# Fitting a minibinder to the helices of a phasin domain protein

A long, oily surface poses an awkward chemical problem. It offers plenty of aromatic and aliphatic side chains to bury, but a binder has to match their shapes while accommodating the polar groups scattered among them. The target here, a phasin domain-containing protein from Sphaerotilaceae, presented such a site, with helices rich in phenylalanine and leucine and dotted with glutamine, serine and histidine.

The target sequence: MIQQAQVELAKTFFEQSKKAFEQNYAAWSTVLSSQKAILESMRAGGAPFDVAADQFQKLIDFHEQQFRVTTDFMTKLQADYVKVVQQKTK

The starting design, a 92-residue minibinder: SKSEKSFKKLKKAIKKLNKAKKKLLKVLKKGGSSKKIKKAAKNIEKAQDKVDKALKKLIKDNGGSPLIFALYYYHRVHRLIFKRIIKFILNA

The two are predicted to dock like this:
């Protein structure tokens, strides 16, 4: 009974923490997509704008990669912590 | 170039941070004591400090583009959430 409540509290805490992080990523991703669209519309202006758009896309991809790595870490940390809580009440 | 060097520094700092994160996961899987968890978390914080420094240098070298700020605030939010998670684990 106490074990199950502690497990559910932990799951809620980790899910809320991931949600906050996801919201931050989503907000910045929207800003970056808008900036990318501006750069794409400027490609007709020649090579400096092509280079800028391509470099910006690589950095958007890097930002997404970091988000996924962090989210995976939080998920694994949650799973390991829940197991610790369950083992303590054995 | 300065931008390339700054980005390589950032990637290297992030690799070290990810290694420190893996060590915390190992401590938890082995049923680590509060003392071992605190030590692993402190090593993550030290690695986060190095990522902060690399991001600040990237901002300085690149003039503060929206993307570099996105990476900076992503890292700052992650640090805050990690601190809260460690407090929760150690107090539960």
């Amino acid at each position: 009974m106490i074990q199950q409540a502690q497990v559910e509290l932990a799951k809620t805490f980790f899910e809320q923490s991931k949600k906050a992080f996801e919201q931050n990523y989503a907000a910045w991703s929207t800003v970056l997509s808008s900036q990318k669209a501006i750069l794409e519309s400027m490609r007709a202006g020649g090579a400096p704008f092509d280079v800028a758009a391509d470099q910006f896309q690589k950095l958007i991809d890097f930002h997404e990669q970091q988000f996924r790595v962090t989210t995976d870490f939080m998920t694994k940390l949650q799973a390991d912590y829940v197991k610790v809580v369950q083992q303590k009440t054995k | 170039s300065k931008s390339e060097k700054s980005f390589k520094k950032l990637k290297k700092a992030i690799k070290k941070l990810n290694k420190a994160k893996k060590k915390l996961l190992k401590v938890l899987k082995k049923g680590g004591s509060s003392k071992k968890i605190k030590k692993a978390a402190k090593n993550i914080e030290k690695a986060q400090d190095k990522v902060d420094k690399a991001l600040k240098k990237l901002i300085k070298d690149n003039g503060g583009s929206p993307l570099i700020f996105a990476l900076y605030y992503y890292h700052r939010v992650h640090r805050l959430i990690f601190k809260r998670i460690i407090k929760f684990i150690l107090n539960a």

The binder met the target with its first and third helices. A script chose the replacements, and each variant was built on and compared with the best design so far, called the parent. All structures and effects on binding were computed, and none was measured.

## A70S

With A70S, binding would probably be compromised. The binder's A70, in helix 3, had nestled against target W28, L32 and H63, whereas serine kept only W28. Binder F69 also lost touch with that tryptophan. A hydroxyl may have been hard to accommodate in this parent's largely nonpolar niche, and alanine stayed.

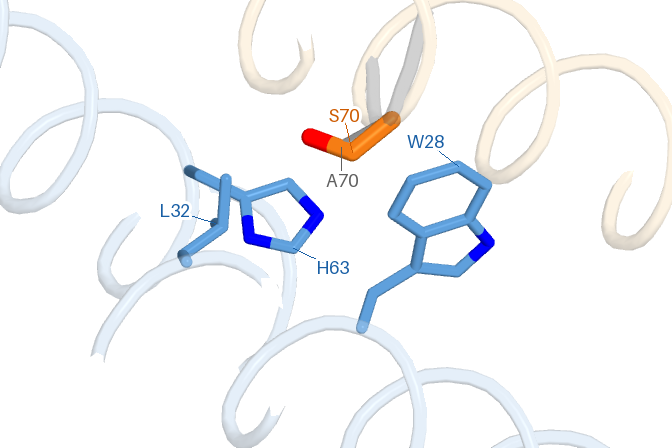
Binder A70S, with the old side chain in gray, the new one in orange, and target W28, L32 and H63 in blue. Dashes in these pictures mark polar contacts in a single prediction; the description keeps to bonds found in a majority of the models.

## L28K and I81Y

The takeaway for L28K with I81Y was that predicted binding deteriorated sharply. In the parent, L28 of helix 1 touched target L77 and D80, while I81 of helix 3 lay against target S17, F21 and M74. The variant could not be placed reliably on the target. The added charge, the bulkier ring or both could have been responsible, and neither replacement was kept.

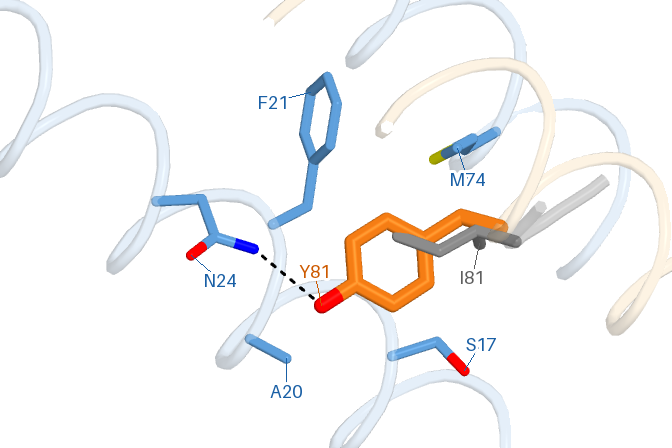
Binder I81Y beside target S17, A20, F21, N24 and M74.

## F88L

The verdict on F88L was an impaired binder, by prediction. Near the end of helix 3, F88 had reached target L9, A10, F13 and Y81. Leucine no longer reached L9, and binder helix 1 shed contacts with target L77 and D80. The broader ring seemed to cover this patch better, so it remained.

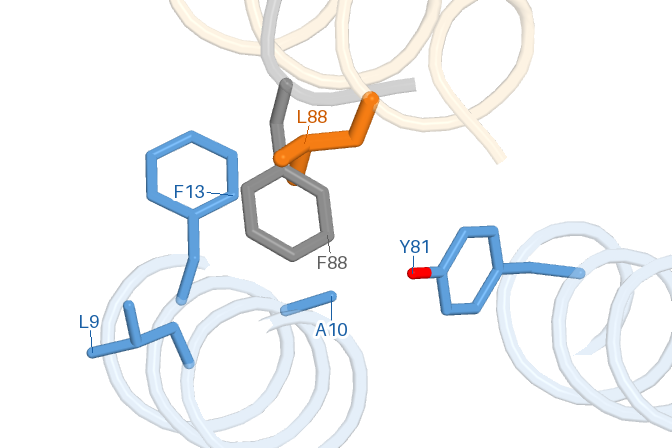
Binder F88L among target L9, A10, F13 and Y81.

## F82V

The F82V variant's engagement with the target likely faded, and by a wide margin. Binder F82, in helix 3, had leaned on target F73 alone, yet with valine no trustworthy complex emerged. A short, branched side chain presumably could not stand in for the contact between aromatic rings. The parent was retained.

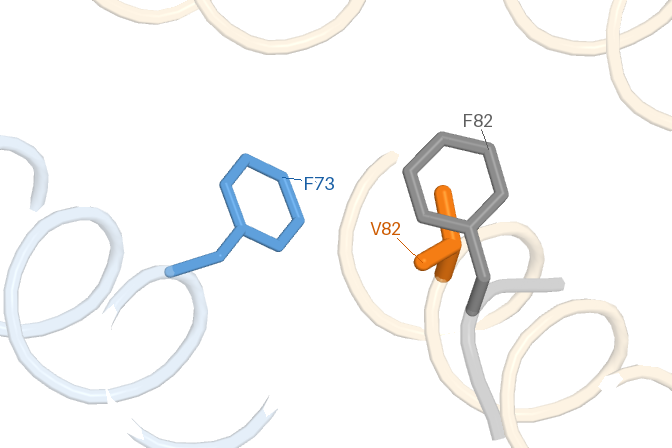
Binder F82V next to target F73.

## L28F

The computed effect of L28F on binding was neutral. Phenylalanine preserved leucine's contacts with target L77 and D80 and added target Y81, while binder L24 slipped off L77. There was apparently room for a larger hydrophobic residue but no clear reward, and leucine stayed.

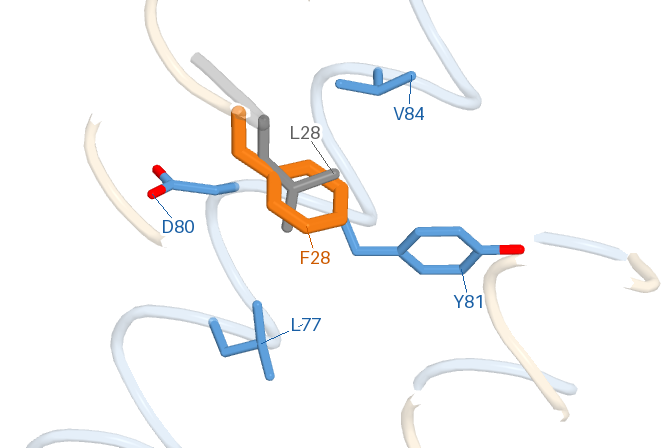
Binder L28F with target L77, D80, Y81 and V84.

## K21N

As for K21N, the variant was predicted to bind more loosely and was dropped. Both lysine and asparagine touched target F73 from helix 1, so the local contacts did not explain the result. Farther away, binder Y74 lost its hydrogen bond to target T70 and binder A70 parted from target L32, which may have reflected a shift in the overall fit.

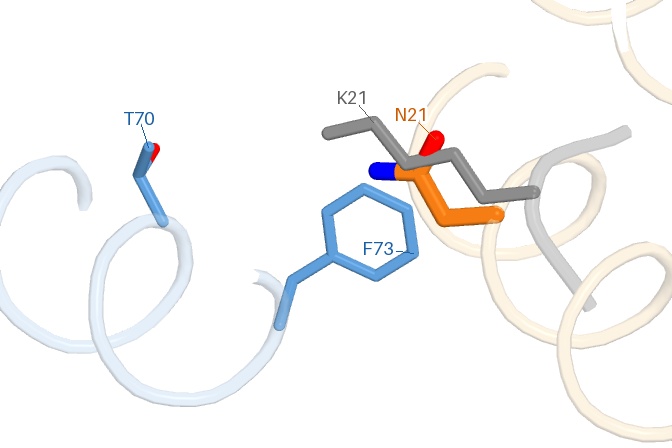
Binder K21N near target T70 and F73.

## L28A

If L28A were made, binding would probably be severely compromised. Leucine had rested against target L77 and D80, but the alanine variant had no dependable bound arrangement and was discarded. Since phenylalanine was tolerated, this position appeared to need a sizeable hydrophobic side chain. That made L28K a plausible contributor to the earlier loss, without clearing I81Y.

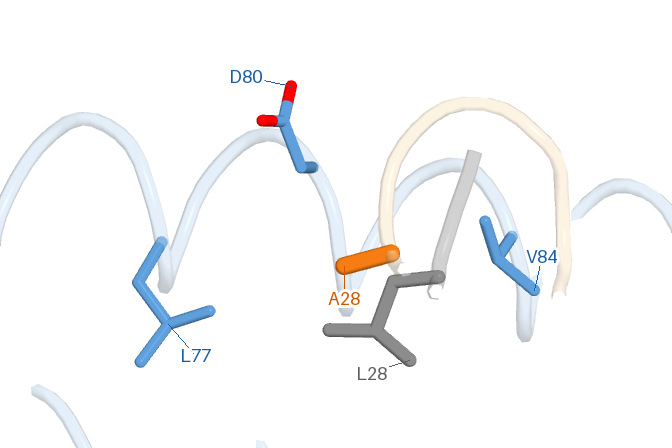
Binder L28A facing target L77, D80 and V84.

## L24V and I81V

For L24V with I81V, the upshot was that modelled binding deteriorated. In helix 1, V24 only grazed target L77, which leucine had contacted. In helix 3, V81 retained target S17 and F21 but lost target M74. Both shorter side chains seemed to lack reach, although their effects could not be separated. The parent stood.

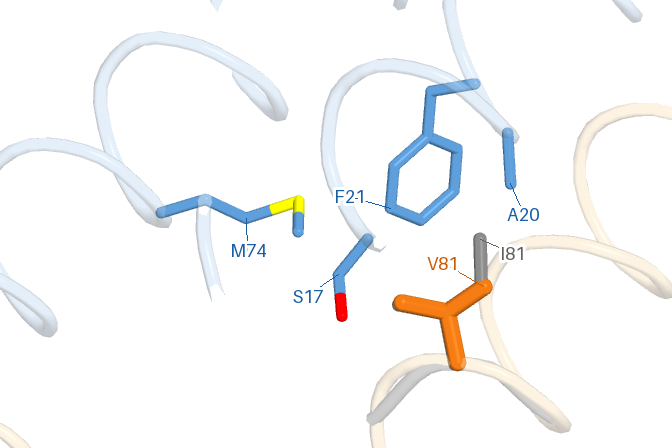
Binder I81V with target S17, A20, F21 and M74.

## L67Y

For L67Y, the computed verdict was impaired binding. At the start of helix 3, tyrosine met target L32, F56 and L59 just as leucine had, leaving no obvious local explanation. Contacts shifted elsewhere, with binder F69 leaving target W28 and binder I81 leaving target S17. The larger ring may have nudged the helix, and it was not adopted.

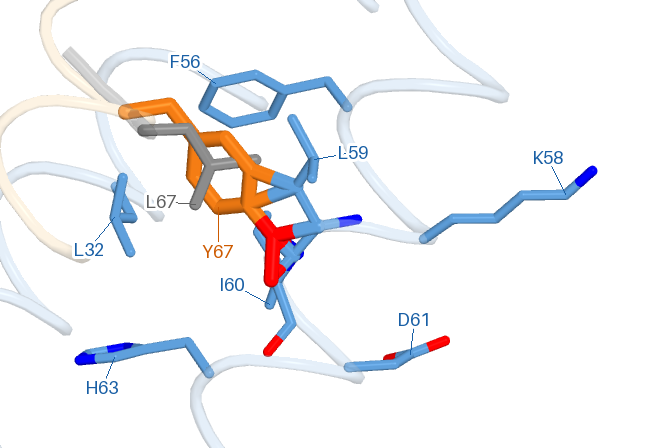
Binder L67Y amid target residues including L32, F56 and L59.

## I85Q

With I85Q, engagement with the target likely intensified. Isoleucine had touched target F13 and F14 from helix 3, and glutamine kept both while extending to target S17 and L77. At the other end of the helix, binder P66 and L67 picked up target Q35, although L67 lost target L32.

Glutamine is longer and more flexible than isoleucine, which may have suited a spot where aromatic rings bordered a serine. No hydrogen bond from its amide was seen. This variant became the parent.

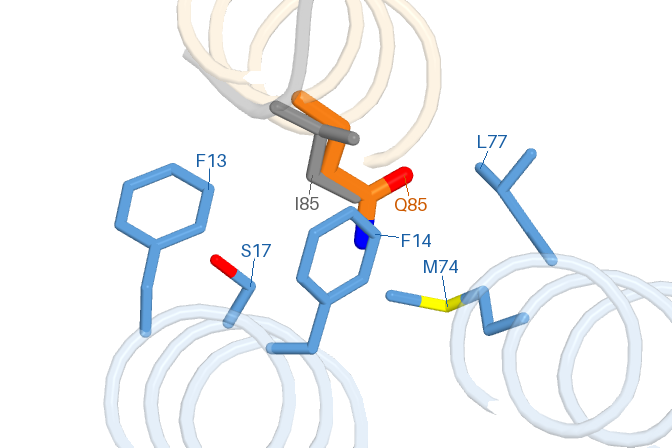
Binder I85Q surrounded by target F13, F14, S17, M74 and L77.

## P66I and L67V

The predicted effect of P66I with L67V was positive. Proline, at the start of helix 3, had touched only target Q35, whereas isoleucine lay against target W28, V31, L32 and F56. Next door, the change to valine kept target L59 and traded target Q35 and I60 for L32 and F56.

The pair plausibly covered this hydrophobic cluster more fully, though neither replacement could be credited alone. Both joined I85Q in the new parent.

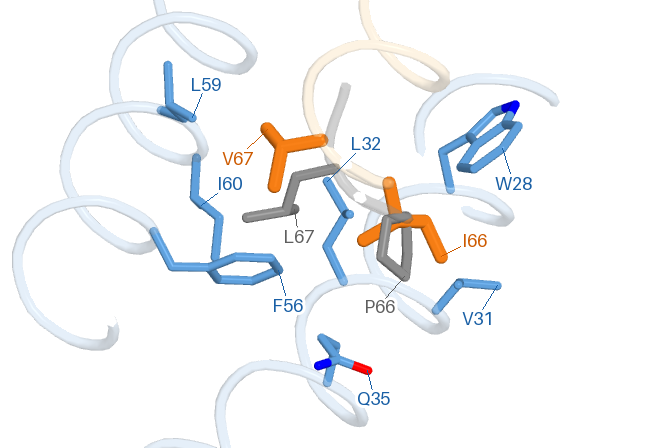
Binder P66I and L67V with target W28, V31, L32, Q35, F56, L59 and I60.

## A70S on the new parent

As for A70S in this setting, the variant was expected to bind much like the parent. Serine again kept target W28 and lost L32, but now it formed a hydrogen bond to target H63. A partner for the hydroxyl may have offset the cost seen earlier, a reminder that a replacement's effect can depend on its surroundings. Alanine remained.

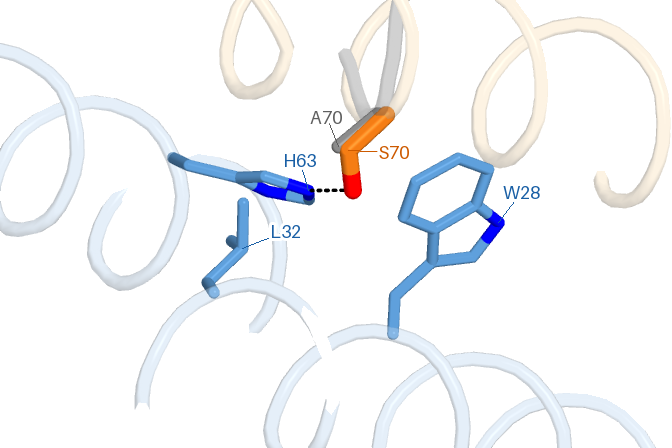
Binder A70S beside target W28, L32 and H63.

## I14S

If I14S were made, binding would probably be about unchanged. Isoleucine in helix 1 had sat against target F62 and Q66, which serine scarcely reached. Meanwhile binder L10 gained target F62, and binder I68 and L71 gained target L59, perhaps compensating. The replacement was not carried forward.

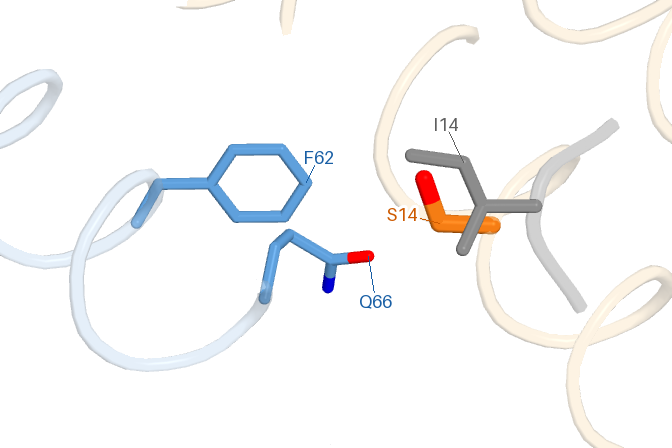
Binder I14S opposite target F62 and Q66.

## Y74M

The takeaway for Y74M was that predicted binding improved. In the middle of helix 3, tyrosine had contacted target F21, H63, Q66, F67 and T70, with hydrogen bonds to T70 and the backbone of Q66. Methionine gave up those bonds and the T70 contact but kept the rest. Binder I68, A70 and L71 gained contacts with target L59, H63 and Q66, respectively.

A flexible, nonpolar side chain may have let the helix settle in a way that outweighed the hydrogen bonds. Y74M entered the parent.

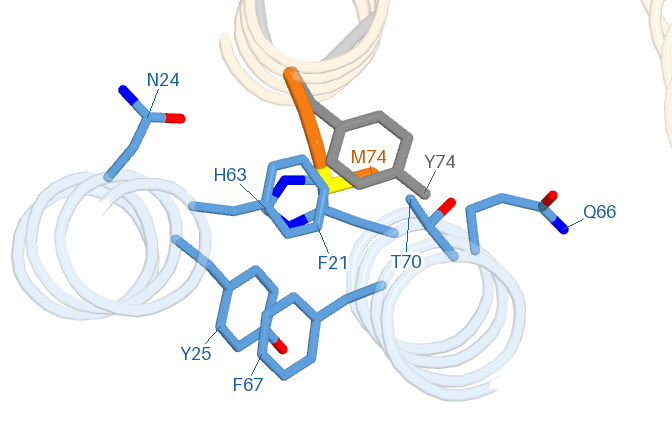
Binder Y74M among target F21, N24, Y25, H63, Q66, F67 and T70.

## R84S

The modelled verdict on R84S was an equivalent binder. Arginine and serine each merely brushed target F13 from helix 3, suggesting a peripheral position where neither length nor charge mattered much. Arginine stayed.

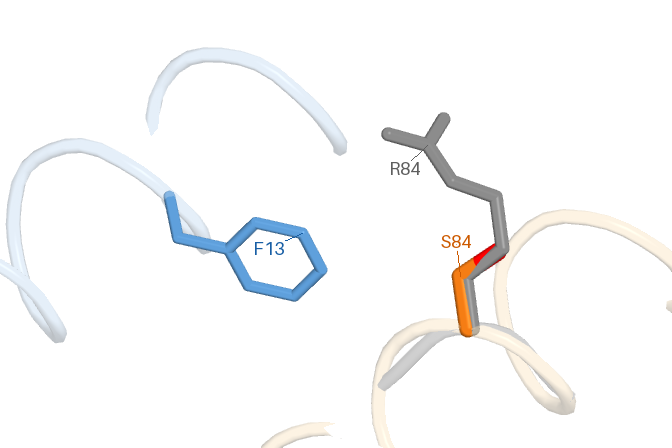
Binder R84S near target F13.

## I14L and L71F

With I14L and L71F together, engagement likely remained steady. Binder position 14 in helix 1 still met target F62 and Q66, and position 71 in helix 3 still met target F62, H63 and Q66. The new hydrophobic side chains seemed to do the same job as the old ones, and neither was kept.

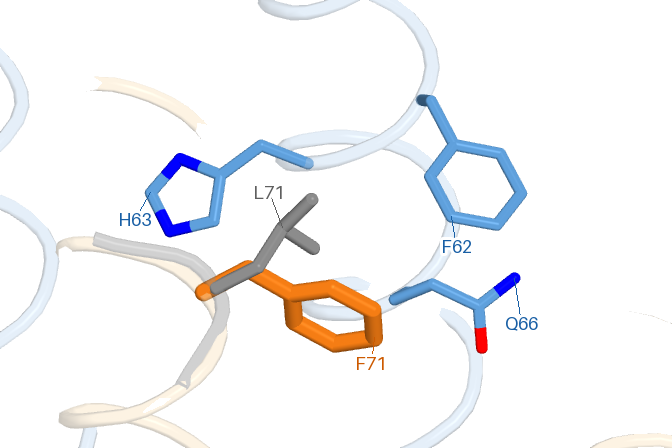
Binder L71F alongside target F62, H63 and Q66.

## H78A

The expected effect of H78A on binding was neutral. Histidine in helix 3 had touched target F21, T70, F73 and M74, while alanine retained only F21. The contacts did not explain why so much could be removed without a clear cost. The parent was unchanged.

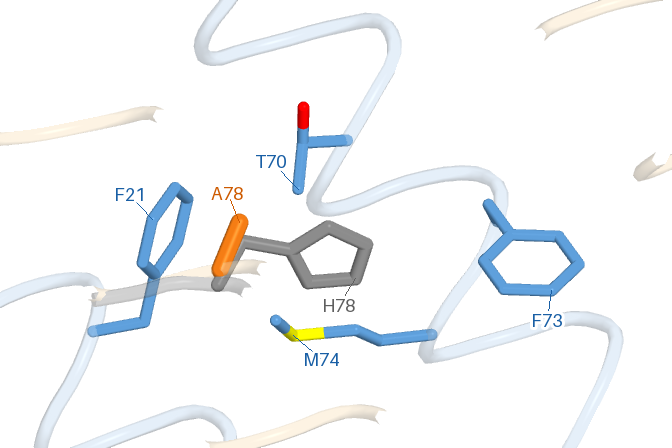
Binder H78A with target F21, T70, F73 and M74.

## The final design

The best design carried P66I, L67V, Y74M and I85Q. It was predicted to bind far better than the start, and its interface was modelled with confidence.

Its sequence: SKSEKSFKKLKKAIKKLNKAKKKLLKVLKKGGSSKKIKKAAKNIEKAQDKVDKALKKLIKDNGGSIVIFALYYMHRVHRLIFKRQIKFILNA

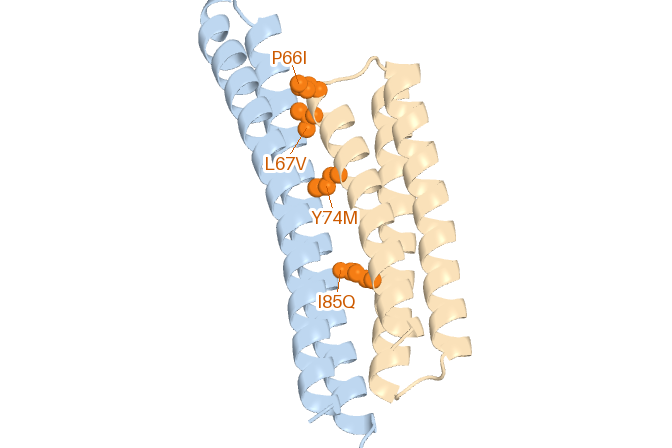
The final complex, with the target in pale blue, the binder in pale orange and the side chains that differ from the start as orange spheres.

## What this target wants from a binder

The predictions favored a mostly hydrophobic face along binder helix 3. At one end, I66 and V67 together covered target L32 and F56. In the middle, methionine was preferred to tyrosine at binder position 74, against target F21 and F67. Farther along, the favored binder residues were aromatic F82 against target F73, flexible, polar Q85 beside target F13 and F14, and aromatic F88 reaching target L9. On helix 1, position 28 called for a large hydrophobic residue, either leucine or phenylalanine, and position 21 preferred lysine to asparagine.

Binder positions 14, 78 and 84 each tolerated a smaller side chain, while serine at 70 broke even only in the variant where it hydrogen-bonded to target H63. The predictions argued most strongly against shrinking binder L28 or F82 and against combining L28K with I81Y. They also disfavored tyrosine at 67, leucine at 88, and shortening L24 and I81 together.